Student: How does a small protein grip a surface that mixes exposed hydrophobic side chains, scattered charges and a strand's backbone hydrogen-bonding groups? Here the binder has 68 residues, and the target is a beta-ketoacyl synthase N-terminal domain-containing protein from Flavobacteriaceae.

Target: MELNWNTYLFQDDNEEGLAHQLADCIRKEAIRFHGVKSAVYLLTNTAGSNSSVQLWANALEHSPRFANPNMFPWTLANATAGYIAREFLIEGPNYTIVSKDLDLNEILEIYHQDKYNIALKSALFVIWQYKHSDSLTVDVQVGYTLV

Starting binder: MTGAEVFSEIDTTVKKYEGDPEINLEKYEDFFDKYANIGVISKDENDAFEFSKKVIKEFIKLLKKDLS

Backbone model:
């Protein structure tokens, strides 16, 4: 099965804002999801490291007690895929694959096993590639399929 | 645990923060211990995922020292 990908360039001040832009793009496509029979597969070259490094660097320069707790969830690698799953009630498999080489075959292998084992009805695929370590600019590819 | 359930716990945890740094630290540490690895696949100890987790642990250490 061949996927059609939508490509976006997101820029924002924080990880939460980037995830909101992703949700908006998905919402505009009017995609139907099927609860436990839908899955999310996200492939990324970062793992929340921008947020975690910002918290750590600010703690070294300022008192860490003033850290913004709203950033805490977004320090986790699984936050974006989890947020999308919550927003669209995607209750099946949810994977975040962290790799320097964004090898789509790793996603497809997991998807084909889940499709066989769980009888999936739909799947969302996200390639989430940071352009630079010092800016929140992400090349995003979104793929969707009915099974 | 599903991805939707994981993020619901993430979002709910943020709403439980009370502005008290000691309480926020306790909740963040517990949150990190419970959720950081769920659904994440990584091949090497020194990849971006392991790096990010090490940085988070260092931040938690700094906050503990500041609050002690």
């Amino acid at each position: 099965m061949e996927l059609n990908w939508n490509t976006y360039l997101f820029q924002d001040d924080n990880e939460e804002g980037l995830a909101h832009q992703l949700a908006d793009c998905i919402r505009k496509e009017a995609i139907r999801f099927h609860g436990v029979k839908s899955a999310v597969y996200l492939l990324t070259n970062t793992a929340g490291s921008n947020s975690s490094v910002q918290l750590w660097a600010n703690a070294l320069e300022h008192s860490p007690r003033f850290a913004n707790p709203n950033m805490f969830p977004w320090t986790l690698a699984n936050a974006t895929a989890g947020y999308i799953a919550r927003e669209f009630l995607i209750e099946g498999p949810n994977y975040t694959i962290v790799s320097k080489d964004l090898d789509l075959n790793e996603i497809l292998e997991i998807y084909h096993q889940d499709k066989y084992n769980i009888a999936l009805k739909s799947a969302l695929f996200v390639i989430w590639q940071y352009k630079h370590s010092d800016s929140l600019t992400v090349d995003v590819q979104v793929g969707y399929t009915l099974v | 645990m599903t991805g939707a359930e994981v993020f619901s716990e993430i979002d709910t945890t943020v709403k439980k923060y009370e502005g008290d740094p000691e309480i926020n630290l306790e909740k963040y540490e517990d949150f990190f211990d419970k959720y950081a690895n769920i659904g994440v696949i990584s091949k090497d100890e020194n990849d971006a995922f392991e790096f990010s987790k090490k940085v988070i642990k260092e931040f938690i250490k700094l906050l503990k020292k500041d609050l002690s």

Tutor: We can compare each mutant with the template, meaning the best binder so far. Every structure and every effect on binding here comes from computation rather than experiment.

Student: Binder Phe32, in helix 2, rests against target Leu76. What is the verdict on Phe32Met?

Tutor: Neutral, by prediction, so the template stays. Methionine still reaches Leu76, although binder Phe31 loses its contacts. A flexible hydrophobic chain seems an adequate stand-in for the ring.

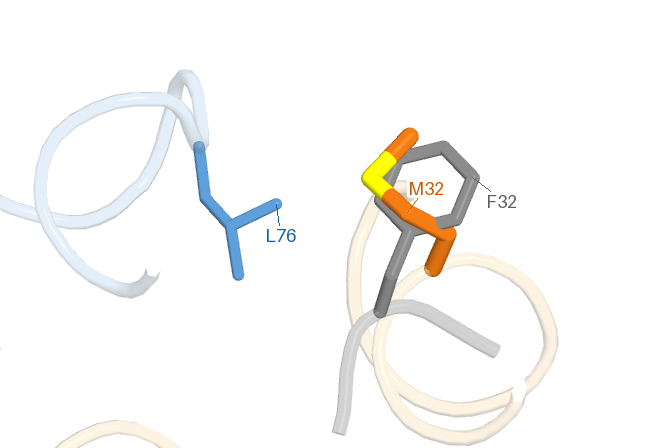
Phe32Met beside target Leu76, with the old side chain gray, the new one orange and target residues blue. Each close-up shows one of several predicted models, with close polar atoms joined by dashes; only those that persist from model to model count as bonds in the text.

Student: Binder Asp11, in helix 1, forms a salt bridge with target Arg86. Does Asp11Val undermine what the template does well?

Tutor: Yes, predicted binding falls sharply. No reliable bound arrangement emerges, so there are no new contacts to read. Valine cannot pair with arginine's positive charge, which suggests that the bridge is an anchor.

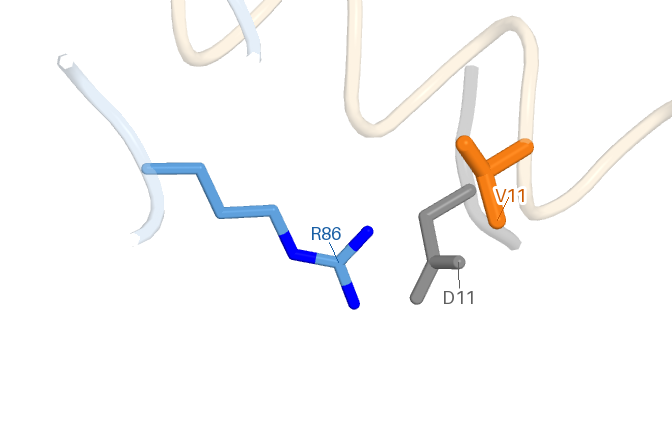
Asp11Val, shown with target Arg86.

Student: Further along that helix, Tyr17 lies against target Pro69 and Phe72. Is binding lower or higher after Tyr17Phe?

Tutor: Neither; it is computed to be essentially the same. The ring keeps both contacts, so the hydroxyl looks dispensable. Elsewhere, binder Lys43 loses its salt bridge to target Glu106 without evident cost.

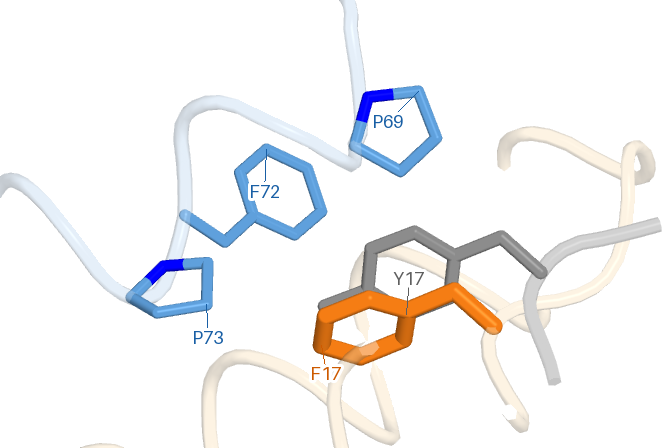
Tyr17Phe with target Pro69, Phe72 and Pro73.

Student: Back at binder Phe32, against target Leu76, is there any benefit from Phe32Asn?

Tutor: None; it is a predicted liability. Asparagine leaves Leu76 and only grazes target Phe72, while binder Tyr28 loses its hydrogen bond to target Thr75. Binder Phe31 loses its contacts too, but it also does with methionine. The likelier problem is a short polar group in a hydrophobic spot.

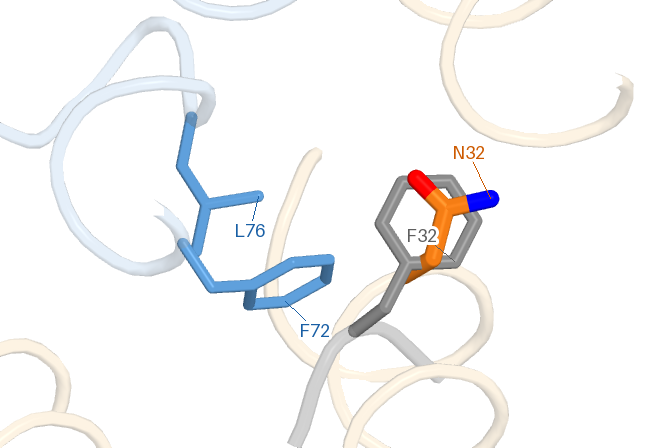
Phe32Asn with target Phe72 and Leu76.

Student: Binder Ala4, early in helix 1, touches target Ala85. Your verdict on Ala4Lys?

Tutor: Detrimental in the model. Lysine gains a salt bridge to target Glu91 but gives up Ala85, and binder helix 3 loses some packing. An exposed charge pair, competing with water, may not repay the loss of a snug fit.

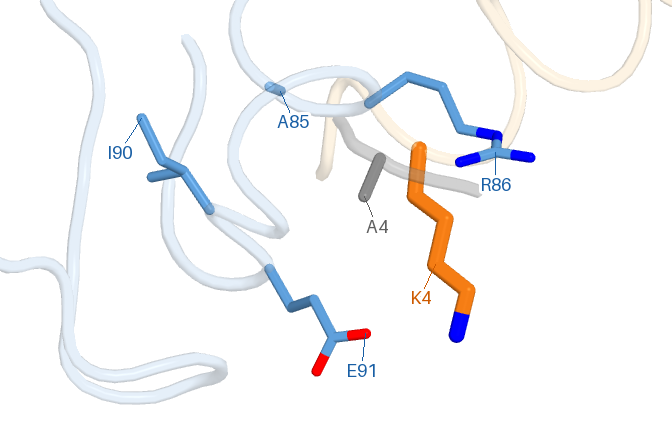
Ala4Lys with target Ala85, Arg86, Ile90 and Glu91.

Student: Binder Ile56, in helix 3, sits against target Ser52 and Thr75. Does Ile56Tyr undermine the template?

Tutor: Yes, it is expected to weaken binding. Tyrosine only brushes target Phe72 and Thr75, and binder Tyr28 loses its hydrogen bond to Thr75. The ring is probably too bulky for this space.

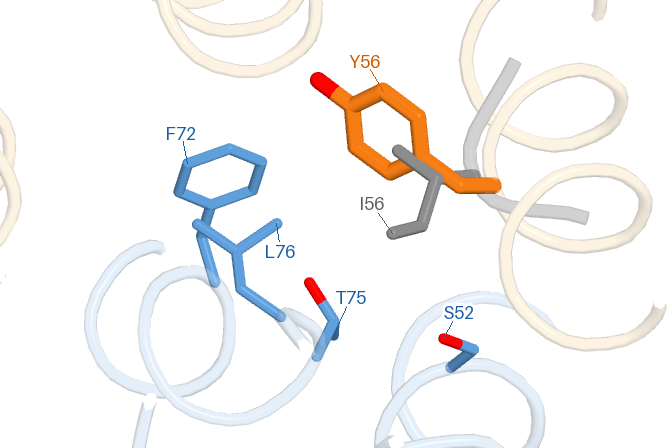
Ile56Tyr with target Ser52, Phe72, Thr75 and Leu76.

Student: In the same helix, Phe49 covers target Ala47, Ala77 and Val98. Is binding lower or higher after Phe49Pro?

Tutor: Lower, as modelled. Proline keeps Ala77 and Val98 but misses Ala47, and binder Ser52 slips off target Ser49. Shorter reach may be responsible, as may proline's tendency to distort helices.

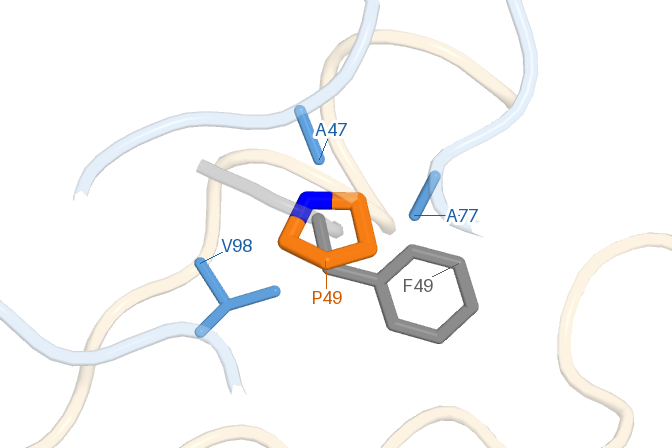
Phe49Pro with target Ala47, Ala77 and Val98.

Student: Binder Leu62, late in helix 3, meets target Leu60. Any benefit from Leu62Asp?

Tutor: None; the prediction makes it a liability. Aspartate loses Leu60 and scarcely reaches target Trp56, while binder Phe51 and Val55 shed contacts. A carboxylate is costly to strip of water, so it probably suits this greasy patch poorly.

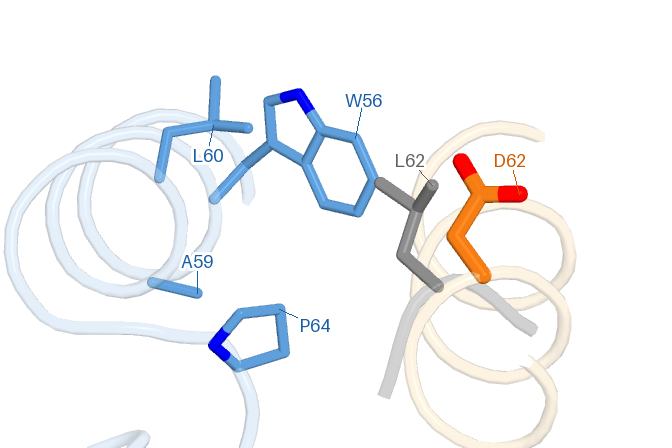
Leu62Asp with target Trp56, Ala59, Leu60 and Pro64.

Student: Its binder neighbor Leu63 leans on target Pro64 and Arg65. What is the verdict on Leu63Glu?

Tutor: Predicted to be detrimental. Glutamate keeps both contacts and hydrogen-bonds to the Arg65 backbone, but forms no salt bridge. Binder Pro21 also leaves Arg65, and binder Asp44 approaches the like-charged target Asp101. Partly burying an unpaired charge may cost more than the new bond returns.

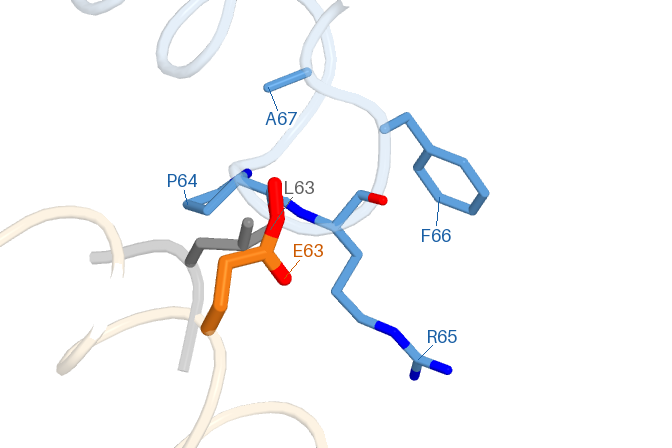
Leu63Glu with target Pro64, Arg65, Phe66 and Ala67.

Student: Binder Phe7, in helix 1, nestles among target Trp74, Ala79, Gly82, Tyr83 and Arg86. Does Phe7Asp undermine that grip?

Tutor: Yes, severely, according to the prediction, and the mutant cannot be placed on the target with confidence. The ring likely anchors helix 1 in a largely nonpolar pocket that a small charged group cannot fill, even with an arginine nearby.

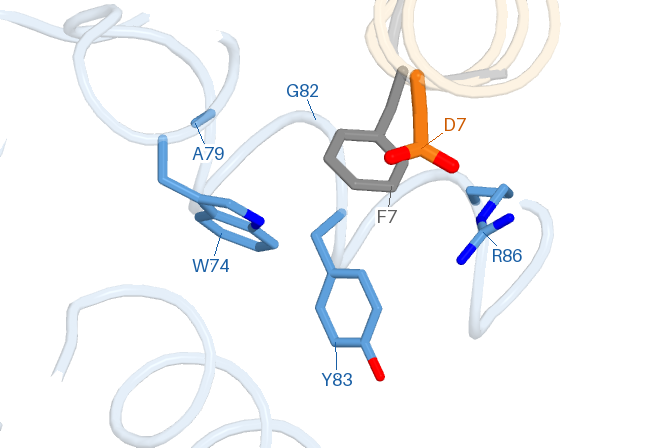
Phe7Asp with target Trp74, Ala79, Gly82, Tyr83 and Arg86.

Student: The template is still the starting binder, then. Its loop residue Ile38 hydrogen-bonds through its backbone to target Asn78. Is binding lower or higher after Ile38Tyr?

Tutor: Much higher, by computation, and this mutant becomes the template. Tyrosine keeps the same backbone bond. Binder Phe7 gains target Pro73 and binder Asp66 engages target Arg65 more fully, while binder Phe31 and Phe32 lose packing. The binder may settle differently, but the local contacts do not explain so large a gain.

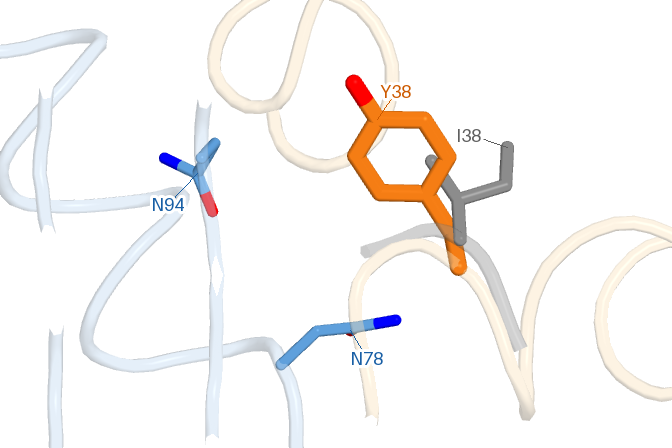
Ile38Tyr with target Asn78 and Asn94.

Student: Next in that loop, Gly39 pairs backbone to backbone with target Thr96. With Tyr38 in place, is there any benefit from Gly39Ser?

Tutor: None; it is a large predicted liability. The Thr96 bond survives and serine adds one to the backbone of target Asn94, yet contacts shift elsewhere, with binder Pro21, Ser52 and Val55 each losing some packing. Glycine may permit a backbone shape or close approach that serine hinders.

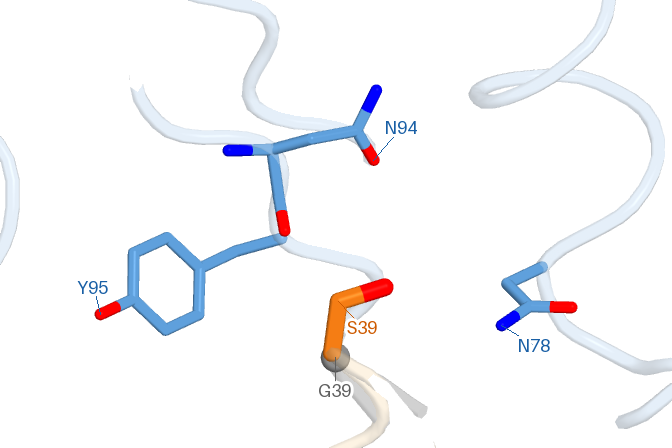
Gly39Ser with target Asn78, Asn94 and Tyr95.

Student: Binder Glu58, in helix 3, just skims target Trp56. Your verdict on Glu58Asn?

Tutor: Neutral in the model, so it is not kept. Asparagine makes no lasting target contact, which suggests a peripheral position.

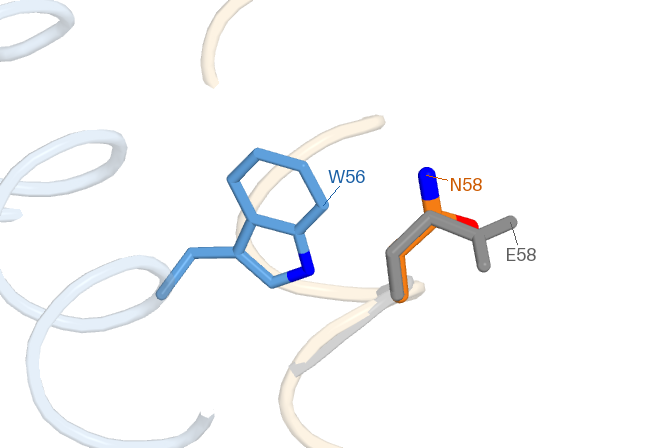
Glu58Asn with target Trp56.

Student: In the current template, Ile10 of helix 1 touches target Phe72 and Pro73. Does Ile10Trp undermine that fit?

Tutor: Yes, expected binding drops steeply. Tryptophan touches the same residues, while binder Phe31 and Ile56 gain contacts and binder Phe59 loses target Trp56. The large ring may wedge the binder out of position, though the contacts alone hardly account for such a drop.

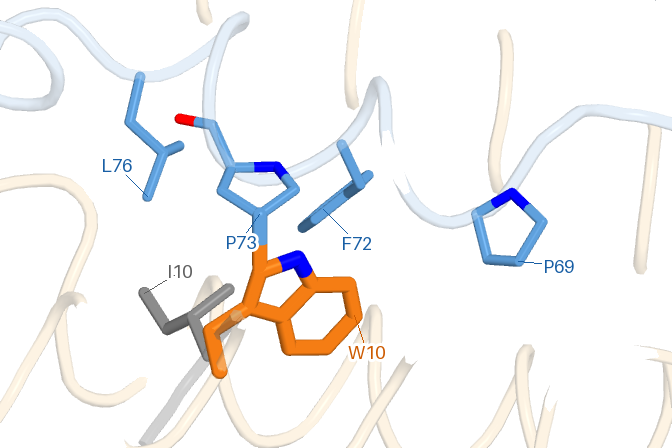
Ile10Trp with target Pro69, Phe72, Pro73 and Leu76.

Student: Binder Asn24, in helix 2, now makes only glancing contact with target Pro69. Is binding lower or higher after Asn24Leu?

Tutor: Higher, as predicted, and the substitution joins Tyr38 in the template. Leucine settles against Pro69, although binder Ile56 loses target Ser52 and binder Phe59 loses target Trp56. A hydrocarbon side chain probably matches proline's nonpolar ring better than an amide does.

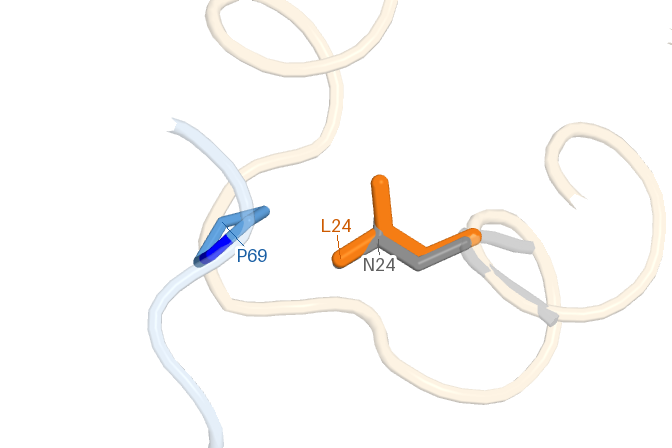
Asn24Leu with target Pro69.

Student: That leaves binder Ile56 resting on target Thr75. Any benefit from Ile56Val?

Tutor: No predicted benefit and no harm, so isoleucine stays. Valine lightly touches target Ser52, Phe72 and Thr75. Given the tyrosine result, this position seems to tolerate a little trimming better than added bulk.

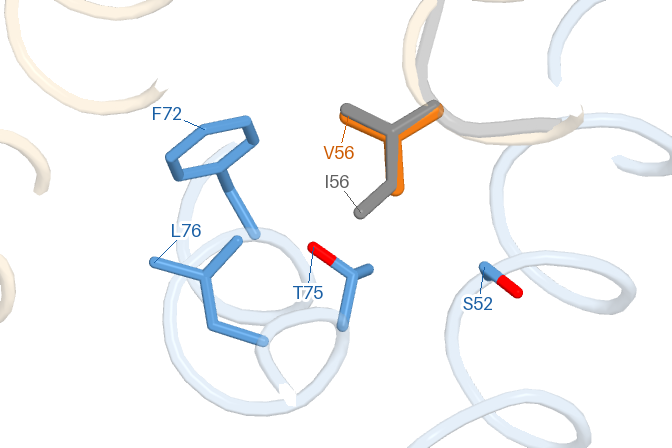
Ile56Val with target Ser52, Phe72, Thr75 and Leu76.

Student: Which design ranks best overall?

Tutor: The one carrying Asn24Leu and Ile38Tyr. It is predicted to bind far better than the starting binder, and its interface is modelled with confidence.

Its sequence: MTGAEVFSEIDTTVKKYEGDPEILLEKYEDFFDKYANYGVISKDENDAFEFSKKVIKEFIKLLKKDLS

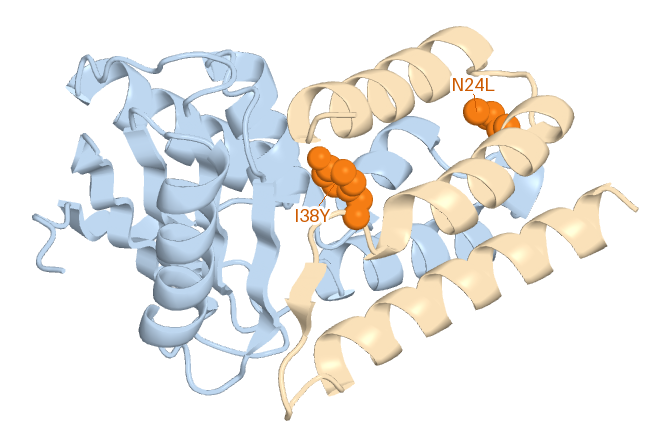
The whole final complex, with the target pale blue, the binder pale orange and binder Leu24 and Tyr38 as orange spheres.

Student: So what does this target want from a binder?

Tutor: On binder helix 1, the predictions favor a small residue at 4, an aromatic ring at 7 for the pocket by target Trp74 and Tyr83, a moderately sized hydrophobic residue at 10, and an acid at 11 facing target Arg86. Around target Pro69, they favor a ring at binder position 17 and leucine at 24, while 32 does better nonpolar than polar.

In the binder loop, they favor tyrosine at 38 and glycine at 39, where backbone pairing with target Thr96 and Val98 begins. On helix 3, they favor phenylalanine at 49, a compact branched residue at 56, and leucines at 62 and 63. Binder Val55, Phe59 and Asp66 also make broad modelled contacts, though no mutant tests them.

The changes they disfavor are charges in place of nonpolar contacts at binder positions 4, 7, 62 and 63, large rings at 10 or 56, proline at 49, serine at 39 and loss of the acid at 11. On this surface, an added hydrogen bond or salt bridge is no guarantee of better predicted binding.